Student: What is the target?

Tutor: It is a DUF2442 domain-containing protein from Acidimicrobiia, or possibly just one domain of it. The site spans helices, loops and a stretch of strand, mixing hydrophobic and charged side chains.

Student: Here is the target sequence: MIRPVEVQARQPYRIWLRFDDGIEGEIDLTHLAGKGVFKAWSDPSFFADVSISDGDAVCWGDSIDICPDALYMRLTGLSLEEYMPRLSRTLTDA

And here is the starting design, a 93-residue minibinder: QSLFDDLIRLLERLAADSEELQEAIREAREAYERDGDVARLKEVVRRVAPSTIPPRPVVVLIEEFALEEGLEDLHILGRAIRRKRRRAGLWNQ

Co-folded model of the target and the binder:
Amino acid sequence: MIRPVEVQARQPYRIWLRFDDGIEGEIDLTHLAGKGVFKAWSDPSFFADVSISDGDAVCWGDSIDICPDALYMRLTGLSLEEYMPRLSRTLTDA
Amino acid sequence: QSLFDDLIRLLERLAADSEELQEAIREAREAYERDGDVARLKEVVRRVAPSTIPPRPVVVLIEEFALEEGLEDLHILGRAIRRKRRRAGLWNQ
Repeated sequence: MIRPVEVQARQPYRIWLRFDDGIEGEIDLTHLAGKGVFKAWSDPSFFADVSISDGDAVCWGDSIDICPDALYMRLTGLSLEEYMPRLSRTLTDA
Repeated sequence: QSLFDDLIRLLERLAADSEELQEAIREAREAYERDGDVARLKEVVRRVAPSTIPPRPVVVLIEEFALEEGLEDLHILGRAIRRKRRRAGLWNQ
């Protein structure tokens, strides 16, 4: 089970992530900027204060946290079947 | 093969025993294919969540699709489901 281990803001609207399997890279989140709760990112100090939550989510304050599995898939380009093959085959059992 | 198609397929499996939900899913697919409209997809997700906590692959696809498409409302819904699963002790499958 993968977990993020380090995150850093890379302005504007990018983050650098490293996961416990050694996979690392930048993810561009610009397309979310200005939408709903993500309007808070327009404050550079708020965006810079990204961290990893106790639940292993990439978070900003109490209002924004992003699924680590989704970020891993976006970073690696893996399909769900490649990332979670057992779960996609046995969806009804999950 | 798109994230939307994968999500619809998983939702169809979750709703295998409900003709009403299968019809709602069919309508969600048609609306998305016609106009990129996700309102019906969001409604399907809301309807499957209260009766059961969706499995992790479904939640991951909801959040990945929301992240890819910049869909703030769907992101909020997916986040709520993910946090509910964690509180229920289901996050580590």

How do they meet?

Tutor: Mainly through the binder's fourth and fifth helices. The fourth lies along the target's helices, while the fifth faces the loop around target Val37 and the strand carrying target Asp65. Every structure and outcome here is computed, and none is measured in a laboratory.

Student: The first mutant of the binder is Glu63Phe/Arg79Glu. Glu63 rests against target Cys67, while Arg79 makes a salt bridge with target Asp65 and a hydrogen bond to the backbone of target Asp62. What happens?

Tutor: The predicted loss is large, and the binder cannot be placed reliably. Putting an acid opposite Asp65 probably turns attraction into repulsion, though the bulky phenylalanine may contribute.

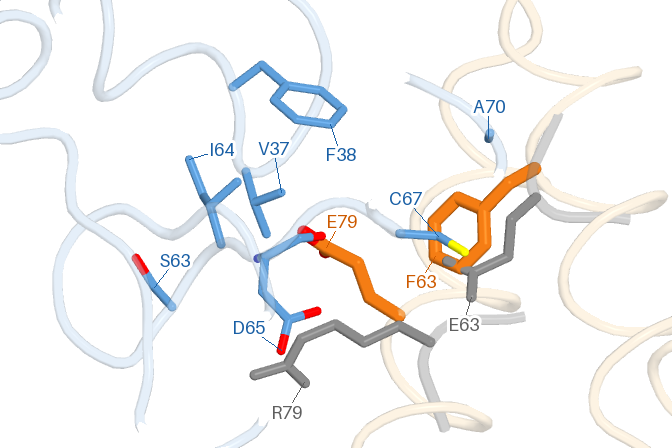
Arg79Glu and Glu63Phe near target Asp65 and Cys67, with old side chains gray, new ones orange and target residues blue. Throughout, dashed lines are the polar contacts of just the one model drawn; the text goes by what most predictions agree on, which may be fewer bonds.

Student: What about Val60Leu/Glu68Tyr? Val60 touches target Asp69, and Glu68 only grazes target His31 and Arg74.

Tutor: It ranks far lower than the start. Leu60 additionally reaches target Leu80 and Tyr83, Tyr68 stays marginal, and binder Arg56 loses target Met84. These shifts don't readily explain so large a drop.

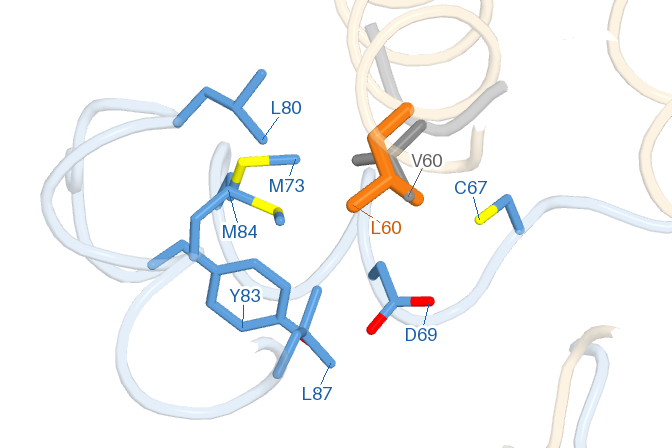
Val60Leu with target Asp69, Leu80, Tyr83 and Met84.

Student: In Glu69Pro/His75Asp, the old glutamate just brushes target His31 and Lys35, and the histidine sits against target Phe38 and Ile66.

Tutor: Predicted affinity is much lower, with no dependable docking. Aspartate would bring charge to a hydrophobic patch, and proline could distort the end of the fourth helix. Either might be responsible.

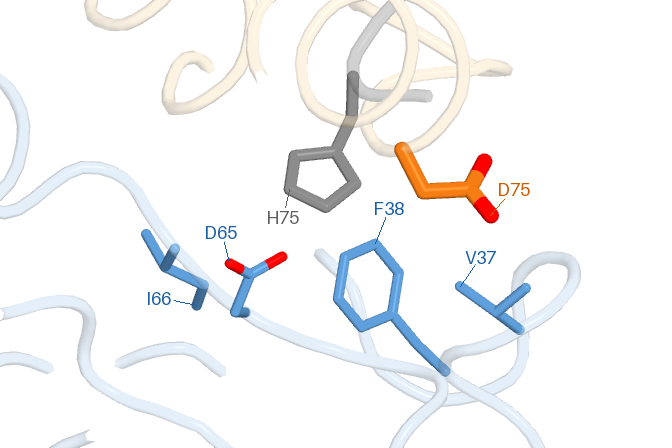
His75Asp, laid onto the earlier design's pose, with target Val37, Phe38, Asp65 and Ile66.

Student: Glu69Ile/Arg86Asn changes that same glutamate, along with an arginine that touches target Gly55 and hydrogen-bonds to its backbone.

Tutor: The pair is predicted to destabilize the complex greatly, leaving its arrangement uncertain. Asparagine may be too short to reach Gly55, and isoleucine may suit the polar surroundings of position 69 poorly.

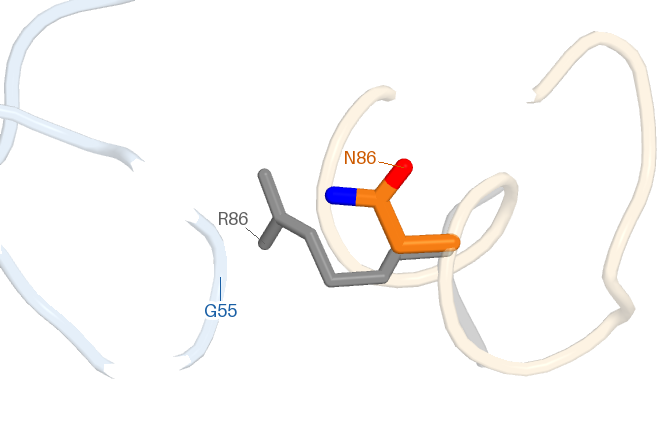
Arg86Asn with target Gly55.

Student: And Leu61Tyr/Arg83Val? Leu61 meets target Leu80, and Arg83 pairs with target Asp65.

Tutor: That is a large predicted loss, with no trustworthy binding mode. Valine cannot make the salt bridge, and tyrosine may crowd the space beside Leu80.

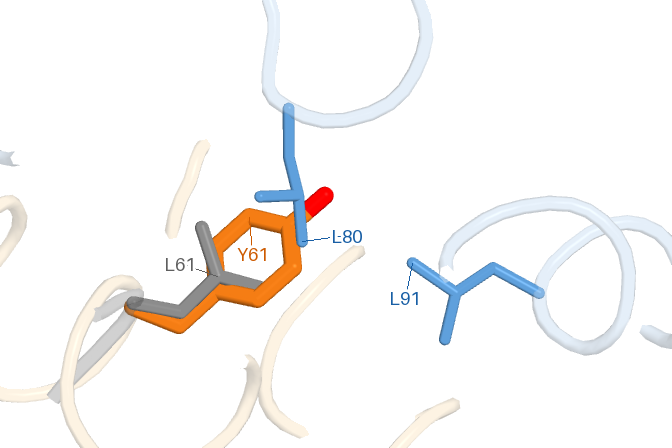
Leu61Tyr with target Leu80 and Leu91.

Student: Pro55Ile/Val60Phe replaces a loop proline touching target Leu91, plus the valine beside target Asp69. How does it fare?

Tutor: It ranks far lower, and the binder finds no clear position. Proline may shape the approach to the fourth helix, or phenylalanine may be too large here.

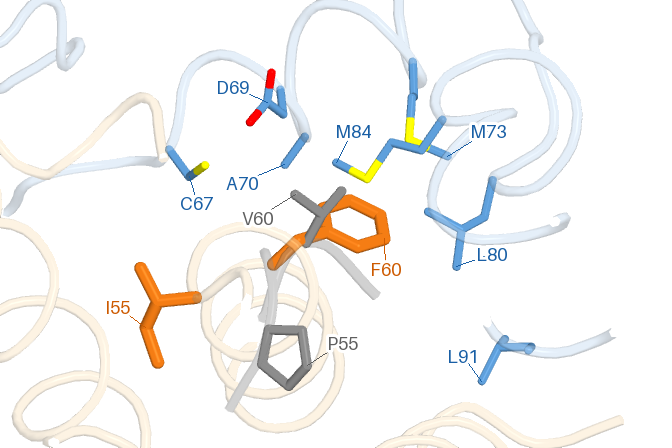
Val60Phe and Pro55Ile with target Asp69, Met73, Leu80 and Leu91.

Student: Pro57Thr/Glu63Gln alters the residues against target Leu87 and Cys67, respectively.

Tutor: Predicted affinity falls sharply, and the docking is unreliable. Threonine brings a hydroxyl to a hydrophobic surface and loosens the backbone, which could matter, but the lost charge at 63 is also a candidate.

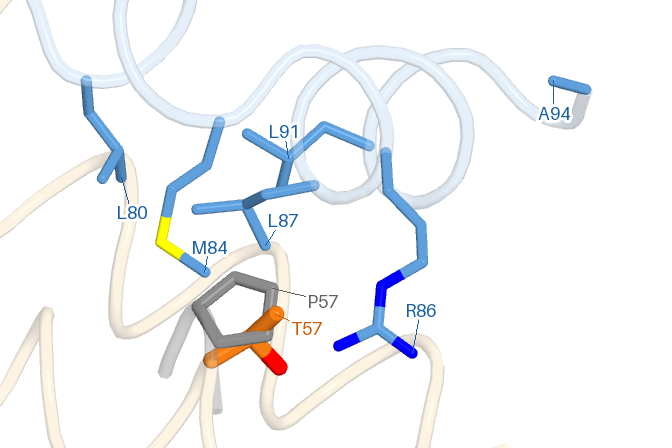
Pro57Thr with target Leu80, Met84, Leu87 and Leu91.

Student: What of Glu63Ala/Asn92Leu? Glu63 touches target Cys67, and Asn92, in the binder's tail, touches target Met1.

Tutor: It ranks lower, so the start remains the running best. Both contacts survive, and binder Arg13 and His75 even add hydrogen bonds to the target's backbone, so the contacts leave the loss unexplained.

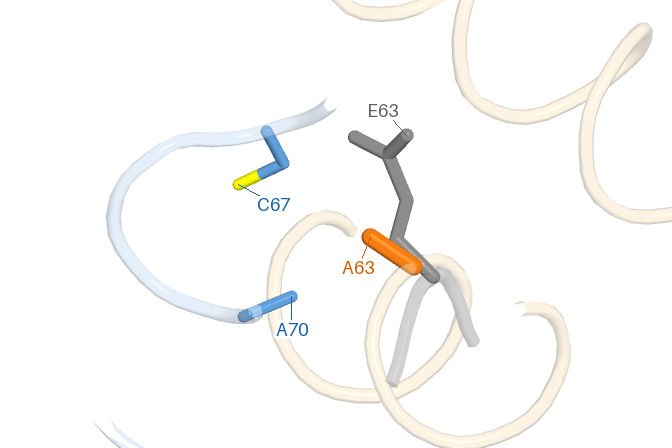
Glu63Ala with target Cys67 and Ala70.

Student: His75Trp changes only the histidine against target Phe38 and Ile66.

Tutor: That is predicted to stabilize the complex, and it becomes the running best. Tryptophan keeps those neighbors and also reaches target Ile64. Its larger ring probably covers the hydrophobic patch more fully, a reading consistent with the poor showing of the mutant carrying aspartate here.

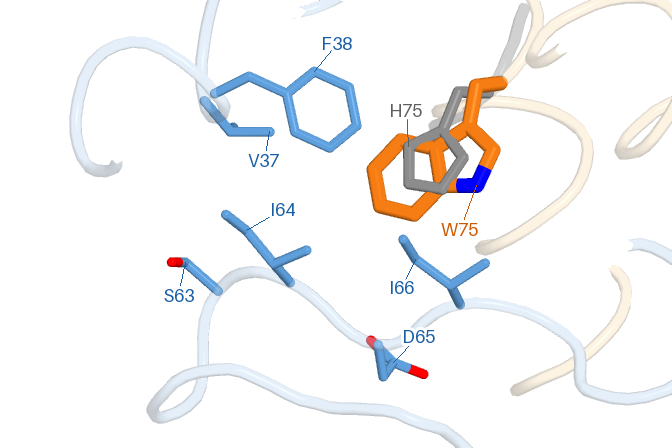
His75Trp with target Phe38, Ile64 and Ile66.

Student: On that background, what does Leu67Phe do? Leu67 makes a backbone hydrogen bond to target His31.

Tutor: It brings a large predicted loss. The bond persists and the ring touches target Leu29, His31, Leu32, Ile66, Leu71 and Arg74, but binder Ile76 loses target Val37. Perhaps the ring wedges in and disturbs the fit nearby. Touching more of the target need not mean fitting it better.

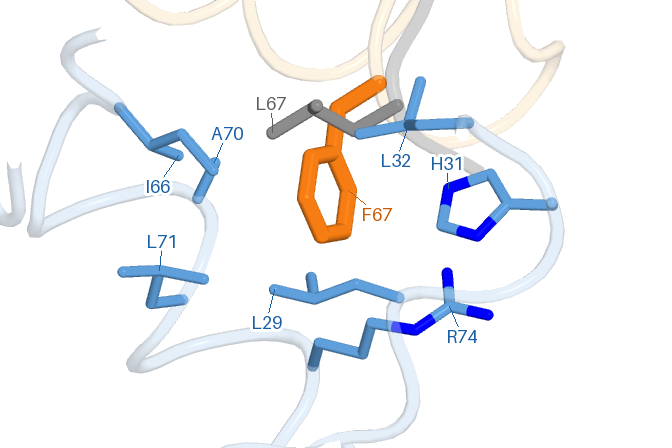
Leu67Phe with target Leu29, His31, Leu32, Ile66, Leu71 and Arg74.

Student: Ile53Met/Leu90Glu changes two loop residues, neither in lasting contact with the target.

Tutor: Predicted affinity is higher, and both edits join Trp75 in the running best. Neither new residue engages the target. Binder Pro55 now meets target Leu91 and binder Arg86 bonds to the backbone of target Gly55, while binder Ile76 loses target Val37. The effect may be indirect, through loop shape, and neither edit can be credited alone.

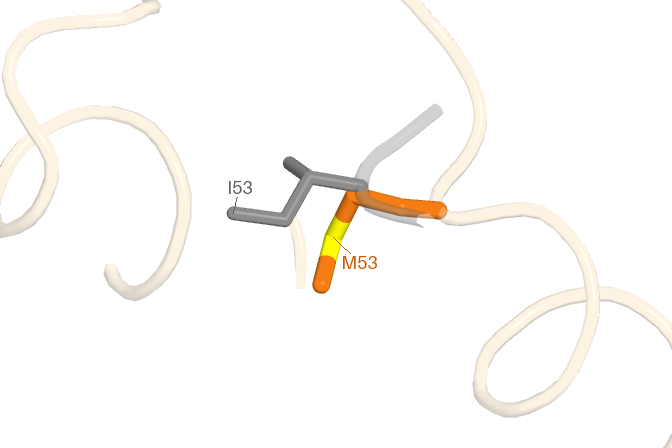
Ile53Met, with no target residue close enough to be drawn.

Student: How about Gly70Glu/Glu72Ser? Gly70 makes a backbone hydrogen bond to target Lys35. Glu72 lies along target Lys35 through Phe38 and bonds to the backbone of Val37.

Tutor: It ranks far lower than the running best, with no convincing placement. The turn between the helices may need glycine's flexibility, and serine lacks glutamate's reach and charge.

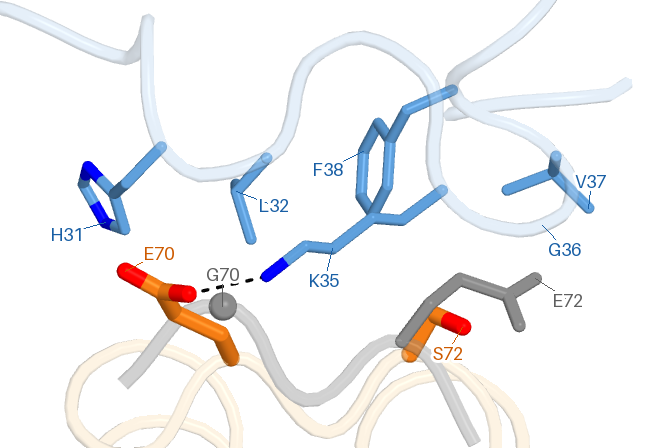
Glu72Ser and Gly70Glu with target Lys35, Gly36, Val37 and Phe38.

Student: Arg13Lys/Gly70Glu pairs that glycine edit with a change to a first-helix arginine touching target Thr92.

Tutor: The predicted loss is large. Glu70 forms a salt bridge with target Lys35 in place of the backbone bond, and Lys13 meets target Thr90 and Ala94. Binder Pro55, Pro57 and Glu64 lose contacts, and binder Asp6 approaches the like-charged target Glu81, suggesting a shifted pose. Gly70Glu, shared with the previous mutant, is the likelier cause, though it isn't isolated.

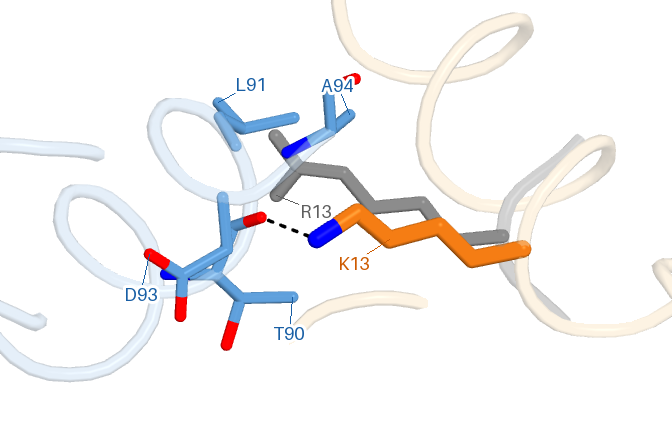
Arg13Lys, with the old binder laid onto the new pose, beside target Thr90, Leu91, Asp93 and Ala94.

Student: In Ala28Ile/Arg86Val, the alanine lies away from the interface, and the arginine bonds to the backbone of target Gly55.

Tutor: This is predicted to destabilize the complex. Neither new residue holds onto the target, although binder Asn92 picks up target Met1. As with asparagine earlier, a shorter side chain at 86 probably cannot reach Gly55, but Ile28 could also disturb the binder's fold.

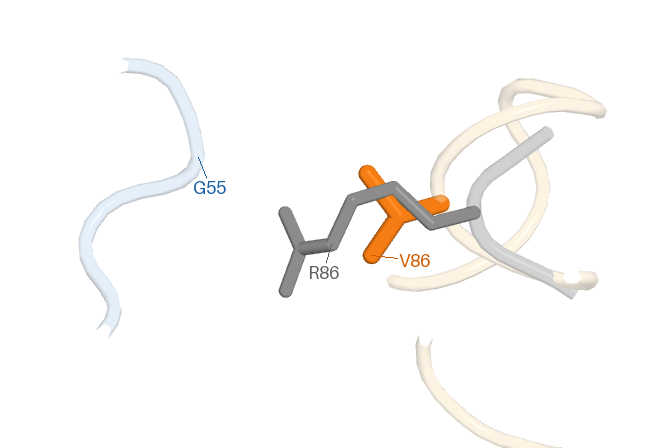
Arg86Val with target Gly55.

Student: What about Asp5Ala/Glu64Arg? Asp5 has no regular partner on the target, while Glu64 lies against target Ala70 and Met73.

Tutor: It gives a predicted gain, and both edits enter the running best. Arg64 keeps those contacts and adds target Arg74, despite their like charges. Binder Ile76 regains target Val37, while binder Arg56 loses target Met1. Arginine's long chain may cover this surface better, or Ala5, still outside the interface, may steady the first helix.

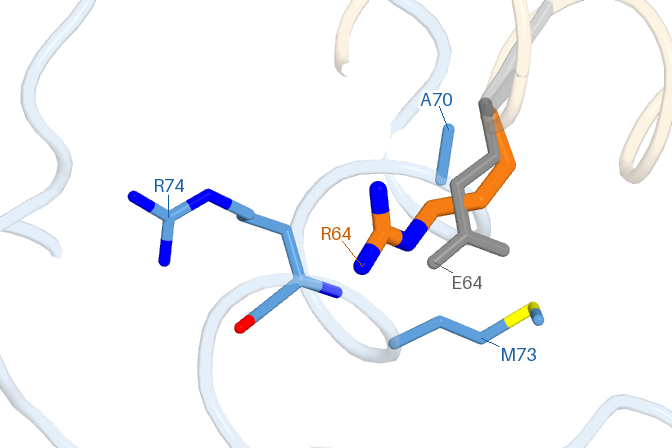
Glu64Arg with target Ala70, Met73 and Arg74.

Student: Arg13Pro/Glu72Asp replaces the arginine by target Thr92 and shortens the glutamate lying along target Lys35 through Phe38.

Tutor: Predicted affinity is about the same, so the running best stays. Pro13 leaves the interface. Asp72 keeps target Lys35 and Phe38 but loses Gly36 and the bond to Val37, while binder Leu67 gains target Ile66. The lost contacts seem dispensable, unless the changes offset each other.

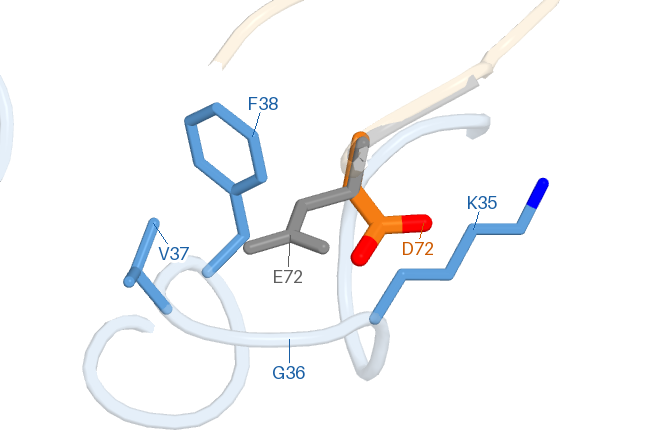
Glu72Asp with target Lys35, Gly36, Val37 and Phe38.

Student: And Val60Ala/Arg64Ala? Val60 touches target Asp69, and Arg64 covers target Ala70, Met73 and Arg74.

Tutor: It ranks lower. Ala60 still meets Asp69, but Ala64 keeps only Ala70. Binder Pro55 and Ile76 lose their partners, although binder Arg56 and Glu63 gain contacts. Trimming both side chains probably leaves this face underfilled.

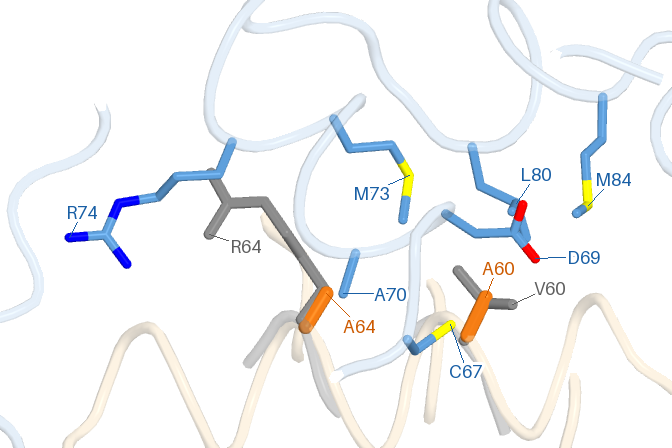
Val60Ala and Arg64Ala with target Asp69, Ala70, Met73 and Arg74.

Student: Which design comes out best overall?

Tutor: The one carrying Asp5Ala/Ile53Met/Glu64Arg/His75Trp/Leu90Glu. It ranks far higher than the start, and its interface is predicted with confidence. Its sequence is: QSLFADLIRLLERLAADSEELQEAIREAREAYERDGDVARLKEVVRRVAPSTMPPRPVVVLIERFALEEGLEDLWILGRAIRRKRRRAGEWNQ

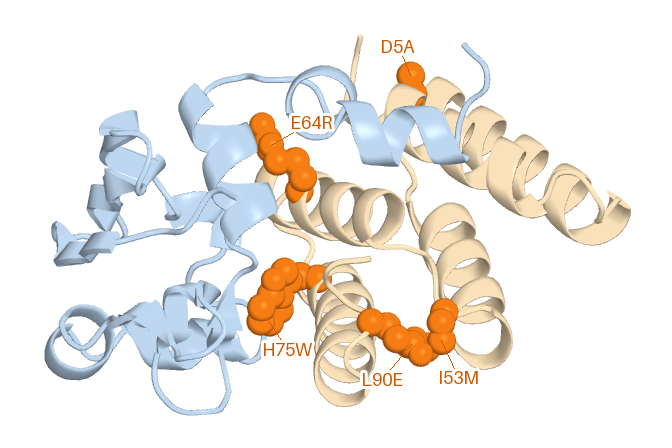
The whole final complex, with the target pale blue, the binder pale orange and side chains that differ from the start as orange spheres.

Student: So what does this target want from a binder?

Tutor: The predictions favor a large aromatic side chain at binder position 75, against target Phe38, Ile64 and Ile66. That is the only gain traced to a single edit. They also favor keeping Arg79, Arg82 and Arg83 around target Asp65, and a long Arg86 reaching target Gly55, though Arg82 is never varied and the others change only in pairs.

Along the rest of the binder, they favor Pro55 and Pro57 by the target's leucines, valine at 60, a long side chain at 64 over target Met73, and leucine at 67. Gly70 appears to suit the turn beside target Lys35, and either acidic residue seems acceptable at 72.

The predictions argue against phenylalanine at 67 and, less directly, against an acid at 70, 75 or 79, or shortening the arginines that face the target. Extra contacts or a new salt bridge are no assurance of higher predicted affinity if the surrounding fit suffers.